Mutational analysis of an antibody Fv designed against mannose-6-phosphate isomerase

The target was a protein annotated as mannose-6-phosphate isomerase from unclassified Actinomycetes, possibly a single domain of it. Its binding site consisted mainly of loops, where exposed aromatic side chains lay among many acidic and a few basic residues.

Target sequence: MGGLAQMDEVKAHVAHERDSEVEGWDGIVSWRTLLSADRTPTAGFTVGTAEIKAGSSVEGALHHHTHHEFYYFTSGNGSVYLDGVEEAVEPGAIVFVPGTMPHFVRNTGTETLCFLYAFATDEFAEVEYVFP

Starting Fv: VH: QVQLVQSGAEVKKPGASVKVSCKASGYTFTDYGMEWVRQAPRQGLEWMGEIFKQSNIKRLNQKFKDRVTMTRDTSTSTVYMELSSLRSEDTAVYYCARSDYEDNFDYWGQGTLVTVSS VL: DIVMTQTPLSLSVTPGQPASISCRSSQSLLDSYGDTYLYWYLHKPGQPPQLLIYEASNRFSGVPDRFSGSGSGTDFTLKISRVEAEDVGVYYCMQGFELLLTFGGGTKVEIK

Backbone model:
């Protein structure tokens, strides 16, 4: 029973993407963080919304991280590369990405590809992106 | 006013490591990324990488990916770049630069001379 | 990697005369929304680099209007309508089109 770190109280929380600032790299990929323990009184999930413009140069930006991730696609058309296999996605598609699996998201359509992303961890800073 | 103040000049032997600090002030530290750019003697500018503002997202020049580590300490508003396994070719002035969403490198540190000699 | 090629390597200009610097990219820097990811920096002696132009043609805050950028796709130009003594230094283009950023080799501008 040594010294104790104080923790922020975890409680019910409601957020809207219009109230979050845009992050990322203009013309490549952008996102808005909606749930993250460093910004919201939440735990266990890091969640946001992401957009990839049509013709974005980030198509094929292969990466991995140790945390499990899922995507839920809300508009546009695209594909997800999953360790050697590329699968088409459309609105309503959900994709689970196991930790350490190399992956990327591609916009294959003519409209902005929009999706929710979620990590099984408390906050975004805990996710270390590894680019080969 | 926005300021980026870097650590002082360093002299290193081949095979050693160097860690350069960049302390930011005059803005909300977590709203911007930090880029690292170097210039070897009589050479042009060379981009080394970026550490993103509130995440562990990094963009690294493949030339350095196995030797460079970028970290930040939000409590001191400081970014660090560590380059390991130094070679004489790593002798350069190393700059930090603040970057925004559009990749504008709008404010730069004063530069840190790293000299690698036997 | 996108290769950025600048010409000339150096330029000696009489004060008050125009100067023109070329930058060519190995692939197009134009996205499908019409945005162009080209930047110009000036590195004056004894100072860190400073941003002059973003998105090929937009002057950054505080940059005099004698500096102008133009071009699209793969061919870009920085013009100085009347070179002044304070404009001496090395000019670099940079691309921000892909995640891995690259600079041109630089163009040294001197007063003669």
């Amino acid at each position: 029973m040594g010294g104790l770190a104080q923790m922020d109280e975890v409680k019910a929380h409601v957020a809207h993407e219009r109230d979050s600032e845009v992050e990322g790299w203009d013309g490549i990929v952008s996102w808005r963080t909606l749930l993250s323990a460093d910004r919201t009184p939440t735990a266990g999930f890091t969640v946001g919304t992401a957009e990839i413009k049509a013709g974005s140069s980030v198509e094929g930006a292969l990466h991995h991280h140790t945390h499990h991730e899922f995507y839920y696609f809300t508009s546009g058309n695209g594909s997800v590369y999953l360790d050697g296999v590329e699968e088409a996605v459309e609105p309503g598609a959900i994709v689970f990405v196991p930790g350490t699996m190399p992956h990327f998201v591609r916009n294959t359509g003519t409209e902005t590809l929009c999706f929710l992303y979620a990590f099984a961890t408390d906050e975004f800073a805990e996710v270390e992106y590894v680019f080969p | 006013q926005v300021q980026l103040v870097q650590s002082g000049a360093e002299v290193k032997k081949p095979g050693a490591s160097v860690k350069v600090s960049c302390k930011a002030s005059g803005y909300t530290f977590t709203d911007y990324g930090m880029e690292w750019v170097r210039q070897a003697p009589r050479q042009g500018l060379e981009w080394m990488g970026e550490i993103f503002k509130q995440s562990n997202i990094k963009r690294l020049n493949q030339k350095f990916k196995d030797r460079v580590t970028m970290t930040r300490d939000t409590s001191t508003s400081t970014v660090y770049m560590e380059l390991s396994s130094l070679r004489s070719e790593d002798t350069a002035v190393y700059y930090c630069a603040r970057s925004d969403y559009e990749d504008n490198f709008d404010y730069w540190g004063q530069g840190t001379l790293v000299t690698v000699s036997s | 990697d996108i290769v950025m090629t600048q010409t000339p390597l150096s330029l000696s200009v009489t004060p008050g005369q125009p100067a023109s610097i070329s930058c060519r990219s190995s692939q197009s820097l134009l996205d499908s929304y019409g945005d162009t990811y080209l930047y110009w920096y000036l590195h004056k002696p004894g100072q860190p680099p400073q941003l002059l132009i973003y998105e090929a043609s937009n002057r950054f805050s505080g940059v005099p209007d004698r500096f102008s950028g133009s071009g699209s796709g793969t061919d870009f130009t920085l013009k100085i309508s009347r070179v002044e003594a304070e404009d001496v230094g090395v000019y670099y283009c940079m691309q921000g089109f892909e995640l891995l950023l690259t600079f041109g080799g630089g163009t040294k501008v001197e007063i003669k």

Residues were numbered sequentially along each chain, not by an antibody scheme. All structures and outcomes were computed predictions, not laboratory measurements. Each trial was compared with the parent sequence, meaning the best design up to that point.

Trial 1 combined heavy-chain R59E/Y101W with light-chain L99V. All three original residues touched target Trp25, with Tyr101 also lying along target Val22 to Asp26 and Leu99 reaching target Ile28. The predicted effect on binding was unfavorable. No reliable pose emerged, so disturbed packing around Trp25 was only a possible explanation.

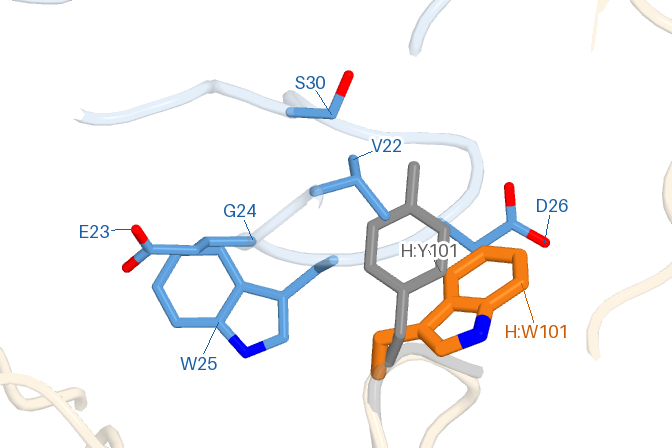
Heavy-chain Y101W overlaid on the parent pose near target Val22 to Asp26, with the old side chain gray, the new one orange and target residues blue. Each close-up shows one of several predicted models, with close polar atoms joined by dashes; the description keeps to bonds found in a majority of the models.

Trial 2 made light-chain L99M, replacing the CDR-L3 leucine that rested on target Trp25 and Ile28. The variant was predicted to be a far better binder and became the parent sequence. Methionine kept both contacts and added target Gly60 and Phe131, suggesting that its longer, flexible side chain filled space beyond the reach of leucine. Elsewhere, heavy-chain Ile57 gained contact with Phe131, and heavy-chain Tyr101 gained a hydrogen bond to target Asp26.

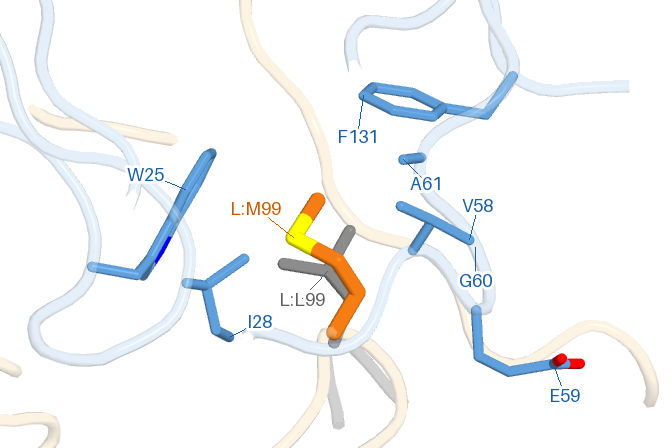
Light-chain L99M with target Trp25, Ile28, Gly60 and Phe131.

Trial 3 introduced heavy-chain N56Y in CDR-H2, where asparagine touched target Glu128 and shared a backbone hydrogen bond with target Tyr129. The prediction was a much worse binder. The Fv could not be placed with confidence, perhaps because a bulky ring did not fit where the backbones met.

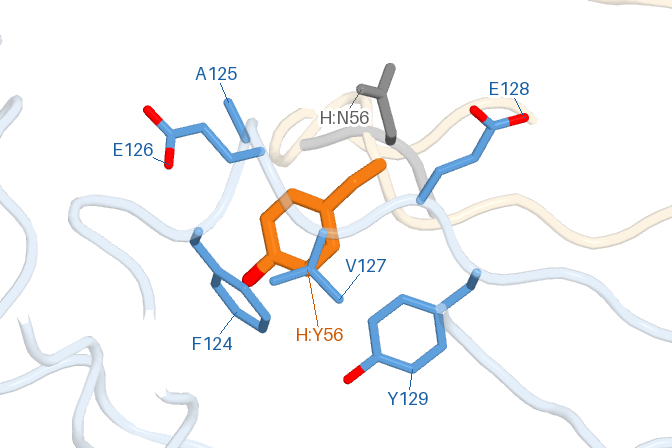
Heavy-chain N56Y overlaid on the parent pose near target Phe124 to Tyr129.

Trial 4 tested heavy-chain I57Y. The isoleucine sat against an aromatic cluster of target Trp25, Trp31, Phe124, Tyr129 and Phe131. Relative to the parent sequence, computed binding was far worse. No dependable pose was found, and tyrosine was probably a poor match for a space that suited a compact, branched hydrocarbon.

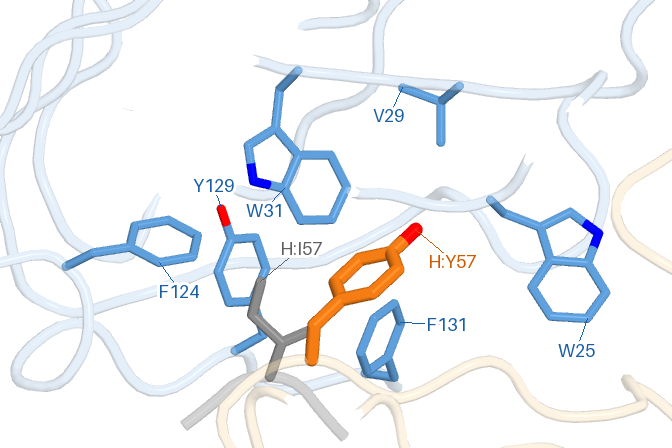
Heavy-chain I57Y with target Trp25, Trp31, Phe124, Tyr129 and Phe131.

Trial 5 paired heavy-chain Q54L with light-chain F97L, whose original residues contacted target Arg39 and Ser57, respectively. Modeling suggested a large loss of affinity. The complex was uncertain, and the loss of either the polar amide or the aromatic ring could have been responsible.

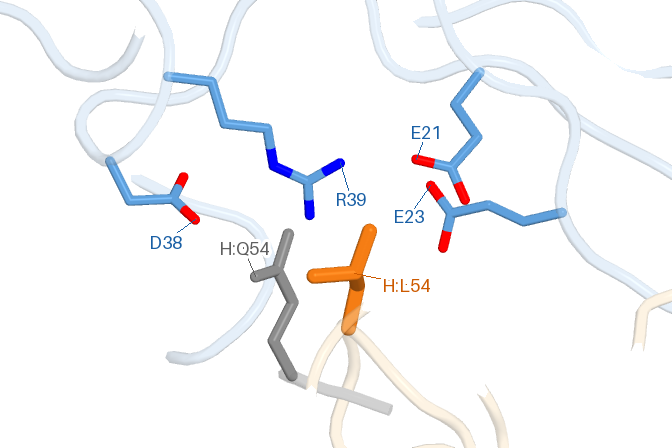
Heavy-chain Q54L with target Glu21, Glu23, Asp38 and Arg39.

Trial 6 made light-chain S32K/E98F. Ser32 hydrogen-bonded to the backbone of target Ala54, while Glu98 bonded to target Ser57 and touched target Glu59. Predicted binding worsened sharply. Lysine bonded instead to the backbone of target Thr110, and phenylalanine lay against Ser57. These contacts apparently did not compensate for the original hydrogen bonds, although neither mutation was isolated.

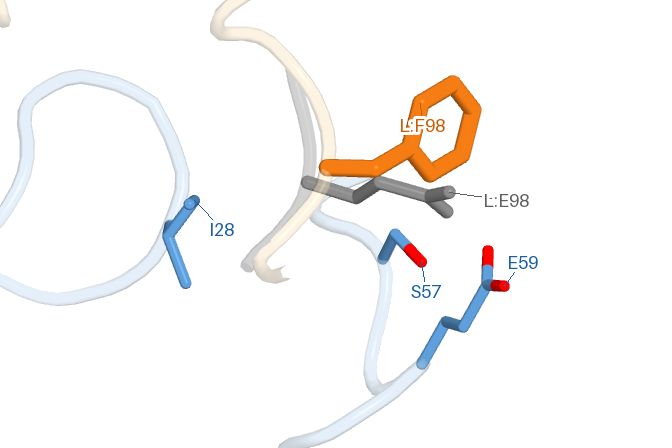
Light-chain E98F with target Ile28, Ser57 and Glu59.

Trial 7 combined heavy-chain Y101T with light-chain D31Y/Y33D. Tyr101 covered target Val22 to Asp26, Asp31 formed a salt bridge with target Lys53, and Tyr33 touched that lysine and bonded to target Thr112. The computed verdict was strongly unfavorable. No clear pose remained, plausibly because aromatic packing and a charge pair were removed together.

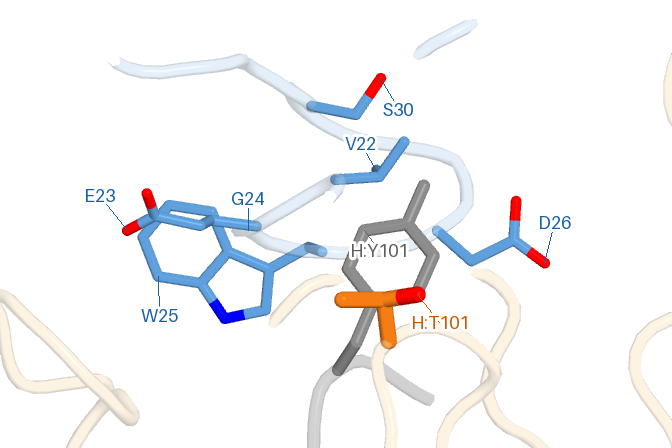
Heavy-chain Y101T with target Val22 to Asp26 and Ser30.

Trial 8 removed a hydroxyl through light-chain Y37F. The tyrosine lay against target Asp26 and Gly27 and hydrogen-bonded to both, as well as to target Lys53. The mutation was predicted to leave a poorer binder. Phenylalanine preserved the packing but lost the hydrogen bonds, implying that the hydroxyl mattered in this polar patch.

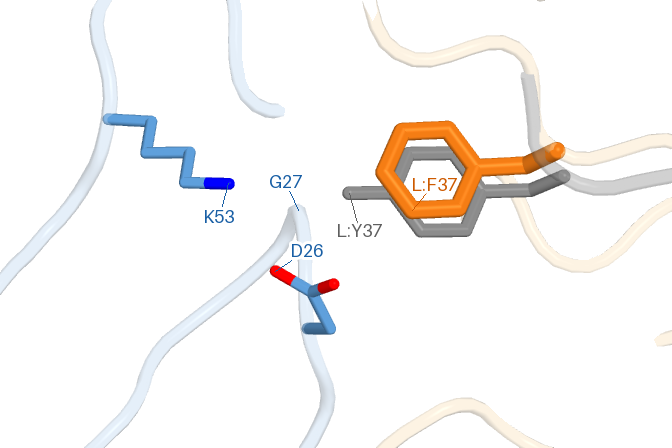
Light-chain Y37F with target Asp26, Gly27 and Lys53.

Trial 9 tested heavy-chain Y101R alone. This CDR-H3 tyrosine spanned target Val22 to Asp26, touched target Ser30 and hydrogen-bonded to Asp26. The result was a far worse predicted binder, with no trustworthy pose. Although the target loop was acidic, positive charge seemed unable to replace the fit of the phenolic ring.

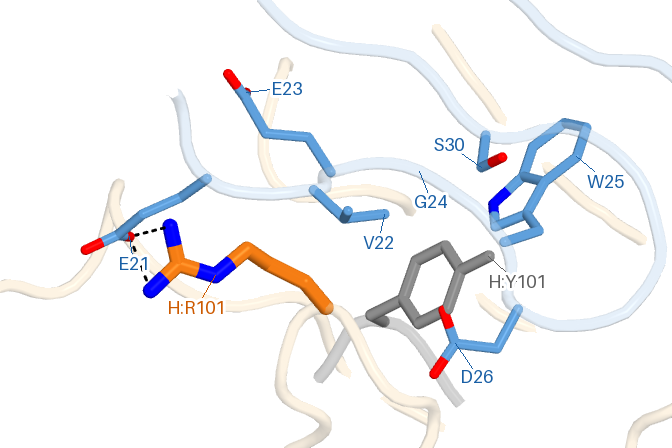
Heavy-chain Y101R with target Glu21 to Asp26 and Ser30.

Trial 10 made light-chain E55L, replacing a CDR-L2 glutamate that lay near the like charge of target Asp26. Computed binding was about equivalent to that of the parent sequence, which was retained. Leucine made no persistent target contact, so this repulsion may have cost little.

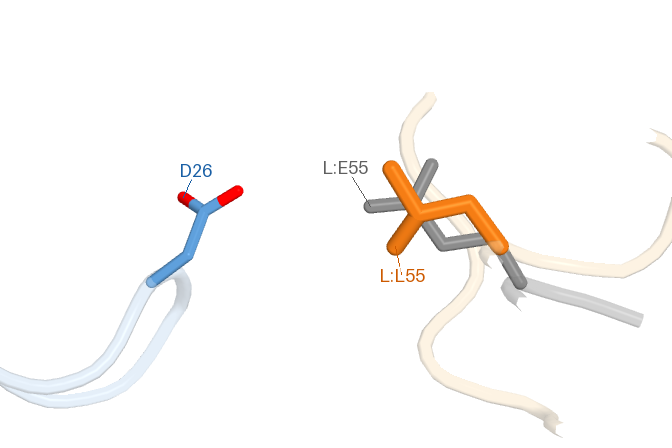
Light-chain E55L with target Asp26.

Trial 11 paired heavy-chain E102G with light-chain G96T. Glu102 also placed a negative charge near target Asp26, while Gly96 only grazed target Asp26 and Ile28. Modeling suggested a large gain in affinity, and both mutations were carried forward. Neither new residue made more than marginal contact, but the Glu102 charge was gone and light-chain Asp35 no longer sat close to Asp26. Reduced repulsion was a plausible cause, though the contributions of the two mutations could not be separated.

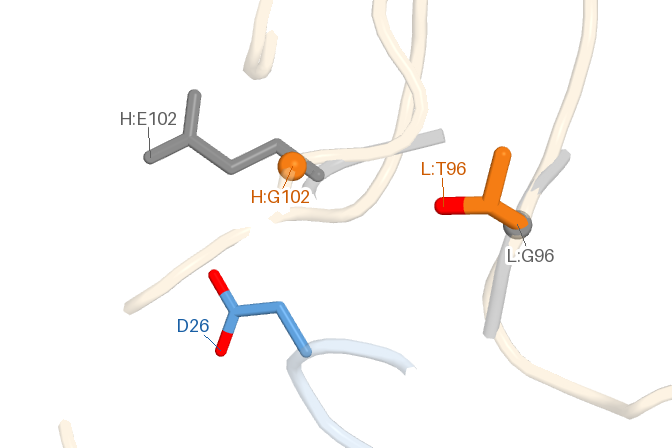
Light-chain G96T and heavy-chain E102G with target Asp26.

Trial 12 combined heavy-chain I57W with light-chain D31E/E55W. Ile57 contacted the target's aromatic cluster, Asp31 paired with target Lys53, and Glu55 remained near target Asp26. Predicted binding deteriorated greatly, and the pose was unresolved. Crowding at the cluster would agree with the I57Y result, but the light-chain mutations may also have contributed.

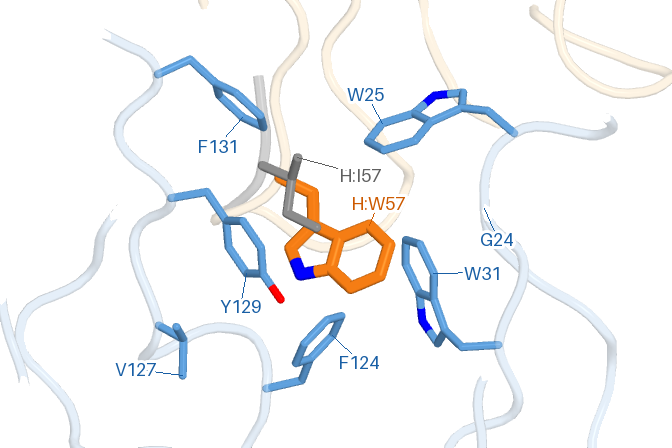
Heavy-chain I57W overlaid on the parent pose near target Trp25, Trp31, Tyr129 and Phe131.

Trial 13 introduced heavy-chain N56D at the asparagine adjoining target Glu128 and Tyr129. The predicted effect was highly unfavorable, and no reliable complex was obtained. Because aspartate is nearly the same size as asparagine, repulsion from Glu128 was a likely cause. Together with N56Y, this suggested a need for a side chain both small and neutral.

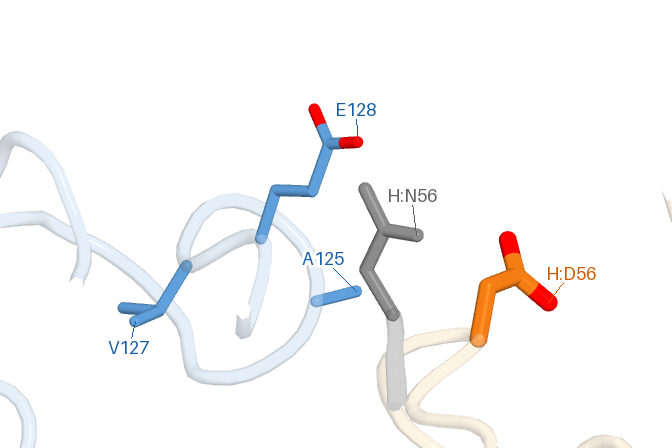
Heavy-chain N56D overlaid on the parent pose near target Ala125, Val127 and Glu128.

Trial 14 joined heavy-chain I57M/Y101K with light-chain Y33H. Ile57 met the target's aromatic cluster, Tyr101 bonded to target Asp26, and Tyr33 engaged target Lys53 and Thr112. The variant was expected to be a much poorer binder. Its placement was uncertain. Lysine may have shared the shortcomings of arginine at heavy-chain position 101, but no single mutation could be blamed.

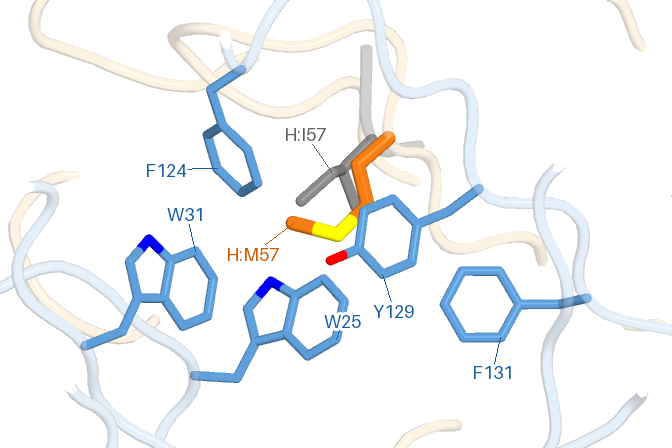
Heavy-chain I57M with target Trp25, Trp31, Phe124, Tyr129 and Phe131.

Trial 15 made heavy-chain Q54S/N56P/I57P, altering residues that contacted target Arg39, the backbone of target Tyr129 and the aromatic cluster, respectively. The prediction was a far worse binder with no settled pose. Proline restricts the backbone and lacks an amide hydrogen, so consecutive prolines may have distorted CDR-H2 and its pairing with Tyr129.

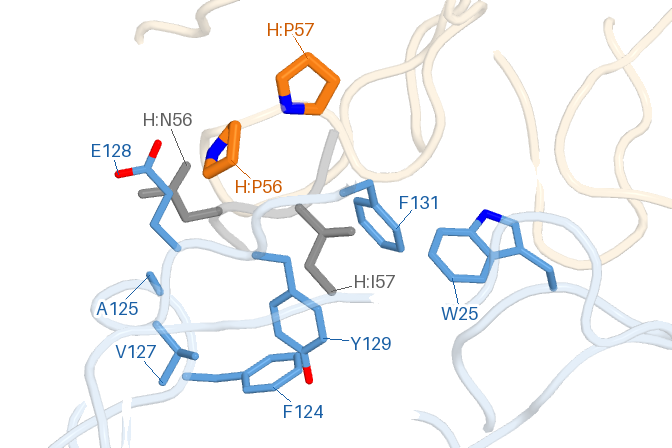
Heavy-chain N56P/I57P overlaid on the parent pose near target Trp25, Glu128, Tyr129 and Phe131.

Trial 16 made heavy-chain G33N/Q54N/S55M. Gly33 had no persistent target contact, Gln54 lay against target Arg39, and Ser55 touched target Phe124. Computed binding was better than that of the parent sequence, and all three mutations were kept. Met55 packed against Phe124, Asn54 only brushed target Asp38 and Ala125, and Asn33 made no steady contact. Nearby, heavy-chain Lys53 exchanged packing against target Glu23 for a salt bridge with it, while also nearing the like charge of Arg39. That bridge or a more hydrophobic partner for Phe124 might have accounted for the gain.

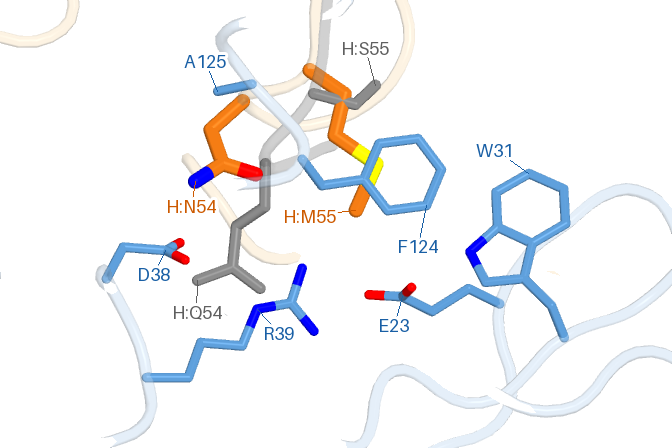
Heavy-chain Q54N/S55M with target Glu23, Asp38, Arg39, Phe124 and Ala125.

Trial 17 combined heavy-chain I57E with light-chain S32F/Y37K. Ile57 lay against the target's aromatic cluster, Ser32 bonded to target Ala54, and Tyr37 bonded to target Lys53. Modeling suggested a severe loss of affinity and gave no dependable pose. A carboxylate among aromatic rings, a lost serine hydroxyl and a lysine facing another lysine were all possible causes.

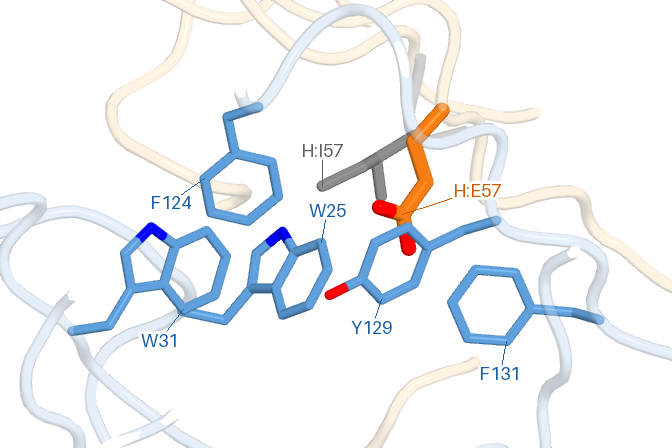
Heavy-chain I57E overlaid on the parent pose near target Trp25, Trp31, Tyr129 and Phe131.

The best design overall came from trial 16 and carried heavy-chain G33N/Q54N/S55M/E102G and light-chain G96T/L99M. It was predicted to bind far better than the starting Fv, with a confidently modeled interface.

Final Fv: VH: QVQLVQSGAEVKKPGASVKVSCKASGYTFTDYNMEWVRQAPRQGLEWMGEIFKNMNIKRLNQKFKDRVTMTRDTSTSTVYMELSSLRSEDTAVYYCARSDYGDNFDYWGQGTLVTVSS VL: DIVMTQTPLSLSVTPGQPASISCRSSQSLLDSYGDTYLYWYLHKPGQPPQLLIYEASNRFSGVPDRFSGSGSGTDFTLKISRVEAEDVGVYYCMQTFEMLLTFGGGTKVEIK

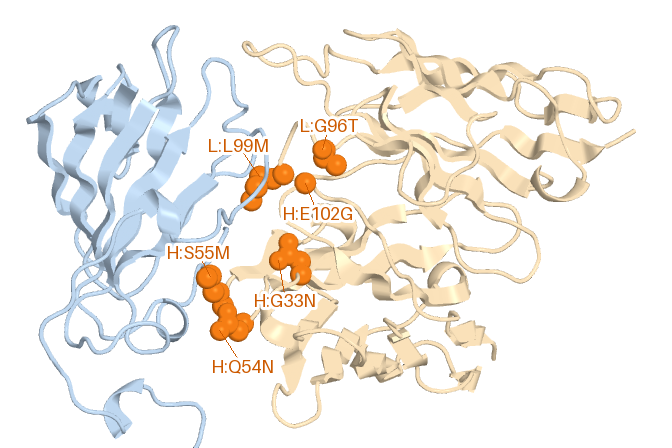
The final complex, with the target pale blue, the binder pale orange and side chains that differ from the start shown as orange spheres.

The predictions favored close hydrophobic packing around target Trp25 and Phe131, supplied by a compact isoleucine at heavy-chain position 57 and a flexible methionine at light-chain position 99, the only improvement traced to a single mutation. They also favored tyrosine at heavy-chain position 101, along the target's acidic loop, and a small, neutral asparagine at heavy-chain position 56, beside target Glu128. Around target Lys53, the preferred design kept the hydroxyl of light-chain Tyr37, together with light-chain Asp31, Tyr33 and Asp35. Methionine at heavy-chain position 55 and glycine at heavy-chain position 102 were supported only as parts of combinations.

The predictions disfavored large rings at heavy-chain positions 56 and 57, negative charge beside target Glu128, basic replacements for heavy-chain Tyr101, and the loss of light-chain hydrogen bonds to the target.